Client: The target is nicotinamidase from Cytophagia: MKALLVIDIQNDFMPNGSLEVKEGDHIISKINEIMDNYDLIIGTKDWHPQNHISFASNYSNKNVGDIVNINGSNQILWPDHCVQDSHGAKFHKKLNIKKINKIIYKGTERDVDSYSGFNDNARGSSTELSKILKEKRIDKIDCVGLTTEYCVKYTALDAVNEGFSTRVIMSCTKGLSQNDIDDAVNEMRLKGVVII

The starting binder is: SLPGETDEERREREAREEVREVVRRAREKVKGRFPEEDVERAIEEIRGTLEFVAAYIPLLQRAVARDWIKKAEAAGNEAGVEVYKAMLEAL

Predicted structure:
């Protein structure tokens, strides 16, 4: 059985959002078009508390883009984004949410960030994603959404590590830096992700 | 890429080139509107951060510019506000 993972199609990652991806809204119609090809469709959401460790605004002497060391781990400081229950955290209105069977919320704990839909960045806790996929007898996964070089990559890598046959549909992803996208594609291919 | 250049060196060189162009466009946009000293101070205050994110976390370039607009507004730094807005437009 085959699942589609629709990663982080949220307002804060769209043009004019707090952590915008240029032309990030251009992939939504393509994502909607392929939804009927899957037995299960799961959306992921960044879903941060206001006091989240990743927000530069929570540090009196730090800027967006700074890197801080917290318990031996490096943390990139982001703008406030995808705050729980905010407009920025909602799925974009053009996404066909009626077809989405389950939503996975990530980055919900104050003290750790989560790029992957499966696990937090410190690998200390897991979402319900792996359990849901196994209960539904999914063996094949296609990843789409935002961004190619961050949440899409990390989710796809974790899917391979969990034993899923994993693909990324590049025309249904968007990123900002072609260098980082190329590096992400190379890393994913080396780890057994099929890039289509 | 240049002969013998590491991937890190290439990222940093390309980032400096990109930021140099963003700065050039921002200077042109604000030309004649503020004392040159104030424009140059605003540019130099953001340059290091913008070059770093351009090289290593390019997703954050626009967010950095927006953050610096807010700081300049809070400080009453009119030249900074317009310089950083012009940079955001160029990004």

Consultant: The structures and binding effects discussed here are computed rather than measured, so they may be mistaken.

Client: Does the binder substitution Arg62 to Gln tend to improve or spoil binding?

Consultant: It is predicted to spoil it badly. Arg62, in the binder's third helix, lies against the target's Glu20 and forms a salt bridge with it. With glutamine, the binder has no reliable placement on the target. A shorter, neutral side chain cannot supply that charge pairing, which probably explains the loss. The starting design remains the reference, the best design so far, on which each step builds.

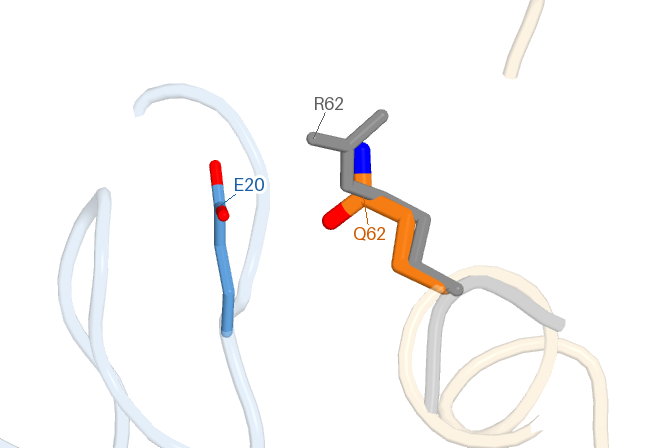
Binder Arg62 to Gln near target Glu20, with the old side chain in gray, the new one in orange and the target in blue. Dashes in these pictures mark polar contacts in a single prediction; the text counts only contacts that most of the models share.

Client: If we introduce Arg10 to Phe, Arg11 to Lys and Ala63 to Val, should we expect the binder to improve?

Consultant: No, expect a steep decline. In the first helix, Arg10 only grazes the target's Asn179, while Arg11 forms salt bridges with its Asp180 and Asp183. Ala63, in the third helix, rests on target Pro79. The variant has no dependable bound arrangement. Lysine may pair less well with the aspartates, or branched valine may crowd the proline, but this step cannot separate the causes. None is kept.

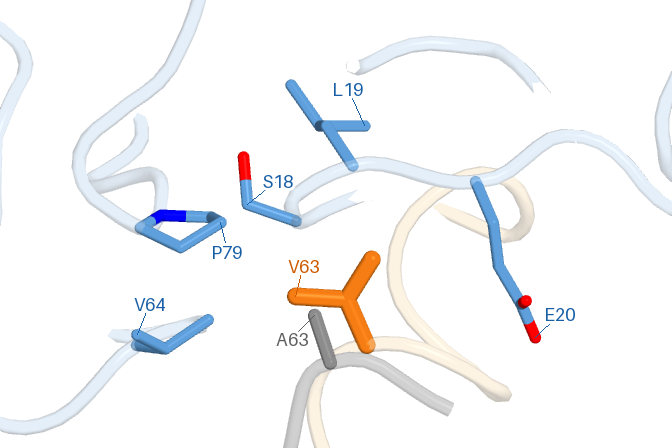
Binder Ala63 to Val, with target Ser18, Leu19, Glu20, Val64 and Pro79.

Client: Does Leu60 to Trp push the binder's affinity up or down?

Consultant: Far down, by prediction. Leu60, in the third helix, fits against the target's Val64 and Trp78, and with tryptophan the docking becomes uncertain. Both side chains are hydrophobic, so the likely problem is that the large ring does not fit. Leucine stays.

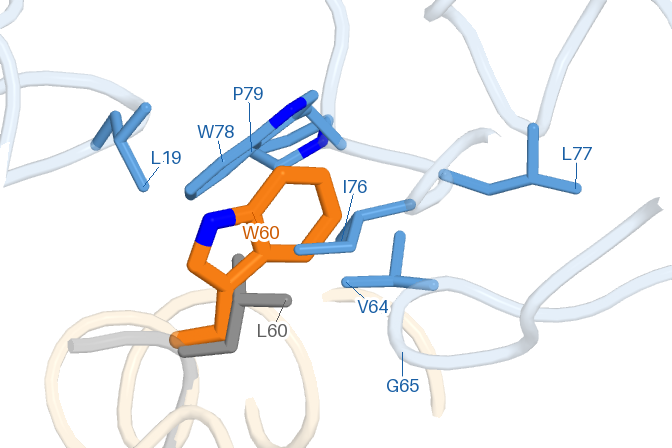
Binder Leu60 to Trp, overlaid on the reference's pose, with target residues including Val64, Ile76, Trp78 and Pro79.

Client: With Phe52 to Leu in the binder, what outcome do you anticipate?

Consultant: A decline in predicted binding. Phe52 reaches from the second helix to the target's Ile67, whereas the leucine variant cannot be placed with confidence. Leucine is still nonpolar, but it may lack the reach and broad face needed to cover that isoleucine. The reference is unchanged.

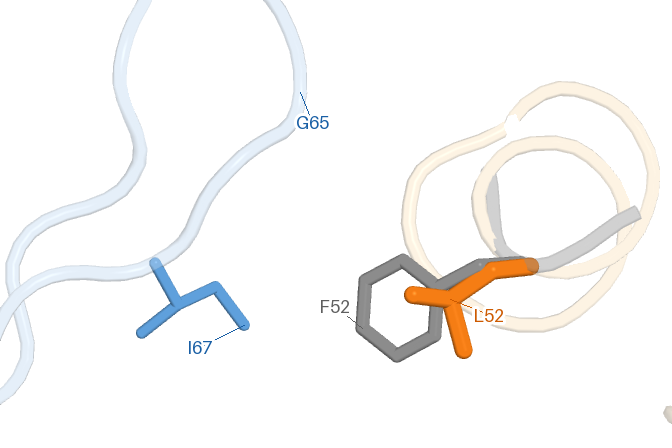
Binder Phe52 to Leu, with target Gly65 and Ile67.

Client: Does binding survive Ala15 to Gly and Ile57 to Phe intact?

Consultant: Yes, and it is predicted to improve. Position 15, in the first helix, has no lasting target contact with either residue. Position 57, in the loop before the third helix, meets target Ile76 both before and after. Nearby, binder Leu60 trades its contact with target Val64 for one with Ile76. The aromatic ring plausibly fills this hydrophobic patch better, although neither substitution is tested alone. Both enter the reference.

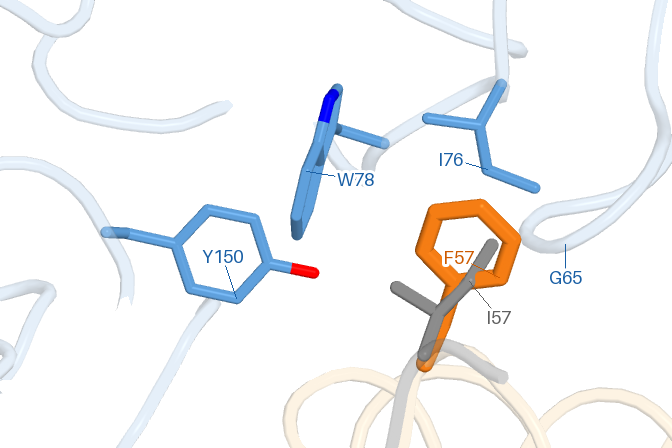
Binder Ile57 to Phe, with target Gly65, Ile76, Trp78 and Tyr150.

Client: Do Arg11 to Lys, Glu14 to Ala and Lys71 to Glu together tend to help or harm binding?

Consultant: They are predicted to harm it. The salt bridges from position 11 to target Asp180 and Asp183 fade to glancing contact, as does the hydrogen bond from position 14, on the same helix, to target Asn179. In the third helix, Lys71 hydrogen-bonds to the target's Asn63 and Lys62 backbone, while glutamate merely brushes Asn63. Binder Arg10 picks up a salt bridge to Asp183, apparently too little to offset these combined polar losses. The reference stands.

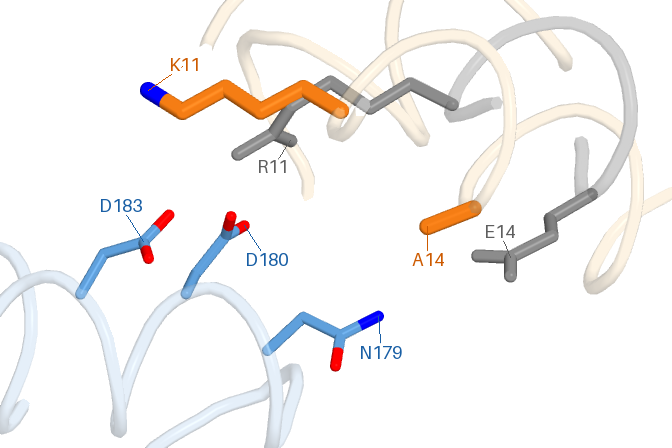
Binder Arg11 to Lys and Glu14 to Ala, with target Asn179, Asp180 and Asp183.

Client: Should we expect a better binder from Pro58 to Tyr with Leu59 to Gln?

Consultant: No, expect a much poorer one. Both sit at the start of the third helix. Tyrosine keeps the proline's contact with target Ser177. Leu59, however, nestles among the target's Leu19, Trp78, Tyr150 and Leu176, and glutamine retains only Leu176. A polar amide probably suits this hydrophobic pocket poorly, though losing a proline that can help start the helix may also matter. Neither is carried forward.

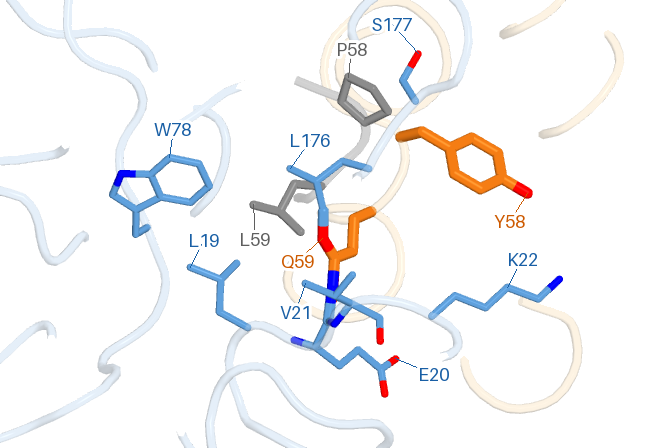
Binder Leu59 to Gln and Pro58 to Tyr, with target residues including Leu19, Trp78, Leu176 and Ser177.

Client: Which way do Glu18 to Arg, Thr49 to Met and Trp68 to Arg move the affinity?

Consultant: Up, according to the prediction. In the second helix, Thr49 hardly reaches target Val64, while methionine settles against target Gly65. Position 18, in the first helix, still has no stable contact, and position 68, in the third, still only skims target Asn63. Elsewhere, binder Arg10 gains a salt bridge to target Asp183, and binder Pro58 shifts from target Ser177 to Leu176. Added positive charge might suit the site's acidic residues, but no single substitution can take the credit. All three join the reference.

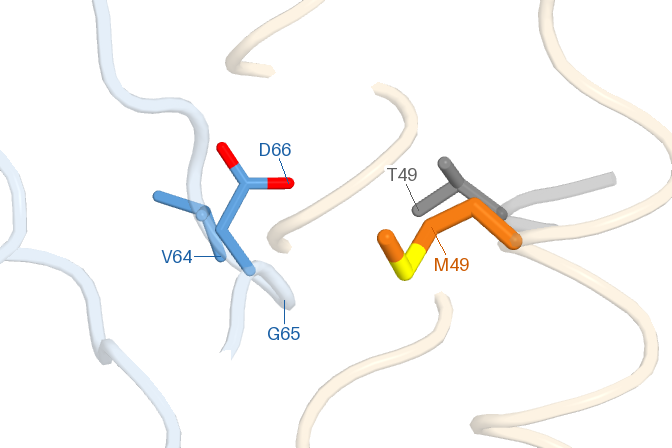
Binder Thr49 to Met, with target Val64, Gly65 and Asp66.

Client: What do you anticipate from a step combining Ala63 to Ser and Asp67 to Glu?

Consultant: Weaker predicted binding. Serine stays against target Pro79 and adds a hydrogen bond to the target's Ser18 backbone. One helical turn along, glutamate preserves the aspartate's packing and backbone hydrogen bond with target Val64. It also leans on target Asn63, while binder Lys71 loses its packing there. These contacts do not readily explain the decline, and both substitutions are dropped.

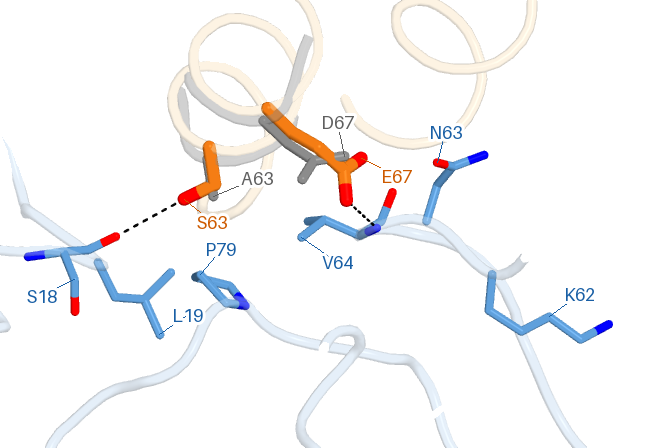
Binder Ala63 to Ser and Asp67 to Glu, with target residues including Ser18, Asn63, Val64 and Pro79.

Client: Does binding come through Glu40 to Lys intact?

Consultant: Yes, it is predicted to stay about the same. This position in the second helix makes no consistent contact with the target in either form, which is probably why reversing its charge matters little. The reference keeps Glu40.

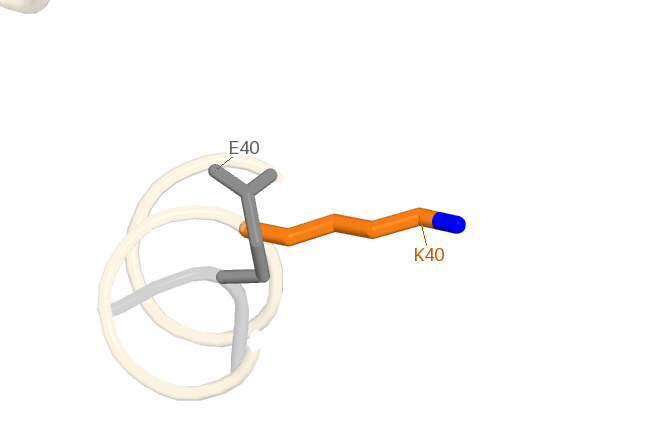
Binder Glu40 to Lys, with no target residue near enough to be drawn.

Client: Does combining Phe52 to His, Asp67 to Ser and Arg68 to Tyr tend to improve or spoil binding?

Consultant: It tends to spoil it, as modelled. The more polar histidine keeps only a faint touch on target Ile67, where phenylalanine packs. Serine still meets target Val64 but lacks the aspartate's hydrogen bond to its backbone, and tyrosine gives up the arginine's marginal contact with target Asn63. Any of these could contribute, though the loss at position 52 agrees with the leucine result. None is adopted.

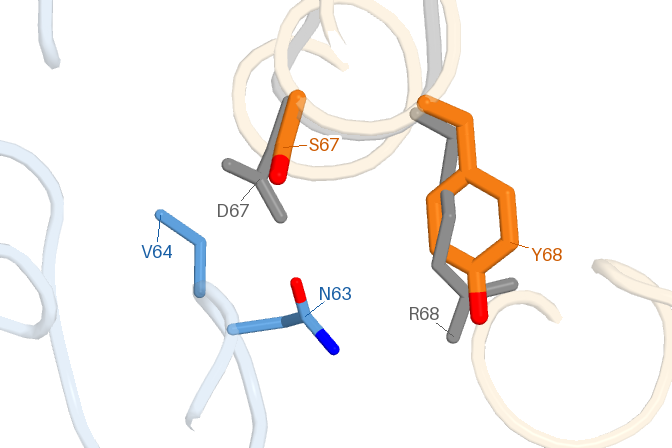
Binder Asp67 to Ser and Arg68 to Tyr, with target Asn63 and Val64.

Client: If we introduce Ala63 to Met alone, should the binder improve?

Consultant: No, expect a large decline. Methionine keeps the contact with target Pro79 and also reaches target Leu19. Binder Arg66 gains a hydrogen bond to the target's Gly17 backbone, but binder Pro58 comes away from target Leu176. The longer side chain may wedge the helix out of its seat. Together with the valine and serine steps, this suggests a preference for something both small and nonpolar. Alanine stays.

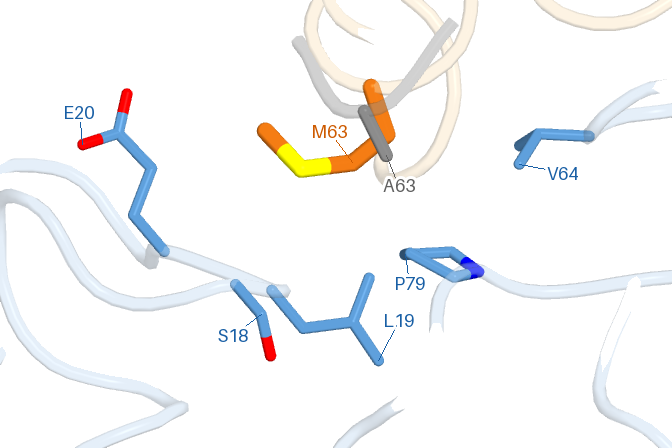
Binder Ala63 to Met, with target Ser18, Leu19, Glu20, Val64 and Pro79.

Client: In your opinion, does Arg66 to His raise or lower the affinity?

Consultant: Neither, it seems from the prediction. This third-helix position exchanges a salt bridge with target Glu20 for a hydrogen bond to it, and binder Glu14 loses its hydrogen bond to target Asn179. Binder Arg62 still pairs with Glu20, which may make the charge at position 66 dispensable. The reference retains Arg66.

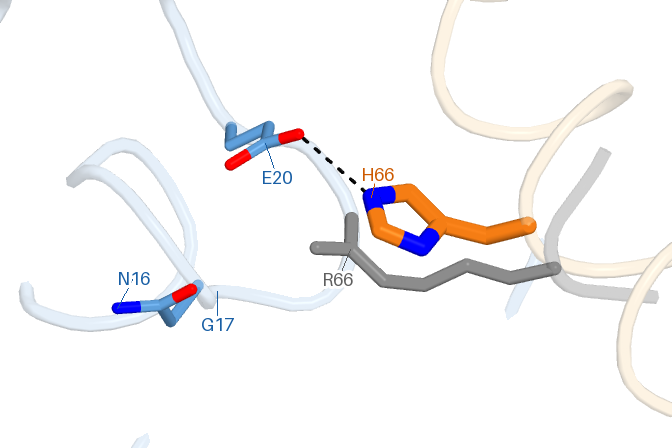
Binder Arg66 to His, with target Asn16, Gly17 and Glu20.

Client: What outcome do you anticipate for Leu59 to Phe, Leu60 to Val and Asp67 to Gly?

Consultant: A severe drop in predicted binding. In the reference, Leu59 contacts the target's Leu19, Trp78 and Leu176, Leu60 contacts its Ile76 and Trp78, and Asp67 hydrogen-bonds to its Val64 backbone. No trustworthy complex emerges for the variant. Reshaping both leucines may upset the hydrophobic fit, while glycine removes a hydrogen-bonding side chain and tends to loosen helices. Their separate effects are unknown, and all are discarded.

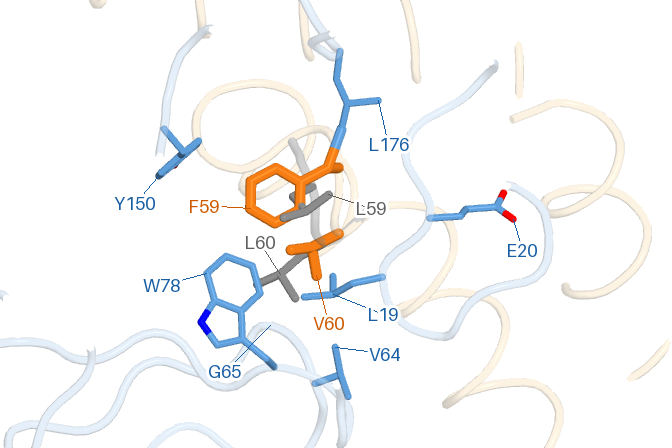
Binder Leu59 to Phe and Leu60 to Val, with target residues including Leu19, Val64, Trp78, Tyr150 and Leu176.

Client: Does binding survive Arg11 to Asn, Pro58 to Phe and Leu59 to Trp intact?

Consultant: No, it is expected to weaken. Tryptophan keeps the leucine's partners, extends to the target's Phe13, Val21, Thr147 and Tyr150, and hydrogen-bonds to its Leu19 backbone. Phenylalanine touches target Ser177 as well as Leu176. Asparagine, though, forfeits the salt bridges to target Asp180 and Asp183 and scarcely reaches Asp180. That loss may outweigh the added packing, or the large rings may bring strain of their own. The reference is unchanged.

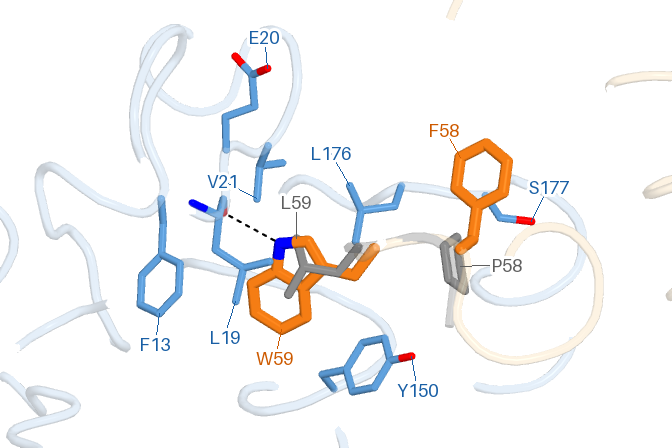
Binder Leu59 to Trp and Pro58 to Phe, with target residues including Phe13, Leu19, Val21, Tyr150, Leu176 and Ser177.

Client: Does Met49 to Thr tend to improve or spoil binding?

Consultant: It is predicted to improve it, so the variant becomes the reference. The restored threonine lies against target Gly65, as methionine does. Binder Phe52 now also reaches target Ile76, and binder Arg68 hydrogen-bonds to the target's Val64 backbone. The shorter side chain may let these residues settle closer. This also suggests that the earlier gain comes from Arg18, Arg68 or both, rather than from methionine.

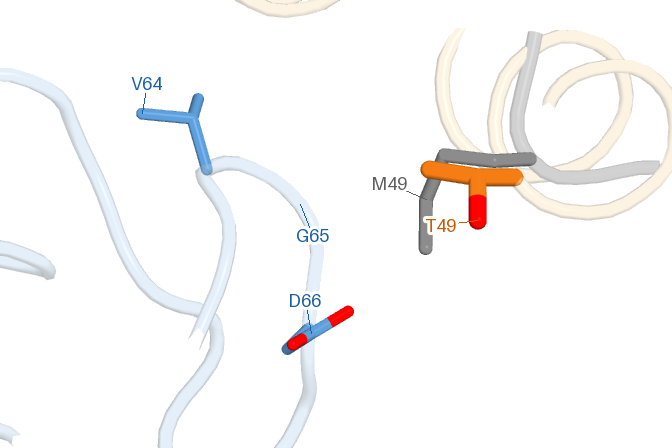
Binder Met49 to Thr, with target Val64, Gly65 and Asp66.

Client: Which design comes out best overall?

Consultant: The current reference: SLPGETDEERREREGRERVREVVRRAREKVKGRFPEEDVERAIEEIRGTLEFVAAYFPLLQRAVARDRIKKAEAAGNEAGVEVYKAMLEAL

It carries Ala15 to Gly, Glu18 to Arg, Ile57 to Phe and Trp68 to Arg. It is predicted to bind far better than the starting design, and its interface is modelled with confidence.

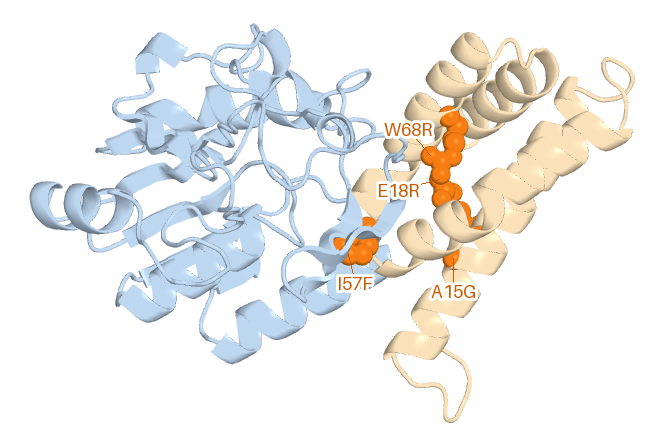
The whole final complex, with the target in pale blue, the binder in pale orange and the side chains that differ from the start as orange spheres.

Client: What does this target want from a binder?

Consultant: The predictions favor a closely fitted hydrophobic center. Binder Leu59 and Leu60 cover the target's Leu19, Ile76, Trp78 and Leu176, phenylalanines at 52 and 57 cover its Ile67 and Ile76, and a small alanine at 63 sits against its Pro79. At binder position 49, threonine is preferred to methionine.

Around that center, they favor arginines facing acidic residues: binder Arg62 with target Glu20, and binder Arg10 and Arg11 with target Asp183 and Asp180. Binder Asp67, Arg68 and Lys71 supply hydrogen bonds to the target loop from Lys62 to Val64. Binder position 66 tolerates histidine, and position 40 tolerates lysine.

Single substitutions argue against removing the charge at 62, adding bulk at 60 or 63, and trading the ring at 52 for leucine. Combined steps also caution, less decisively, against replacing Arg11 or Asp67, or making position 59 polar. Additional contacts alone do not ensure better predicted binding, so the favored designs preserve the central fit and the charge pairs together.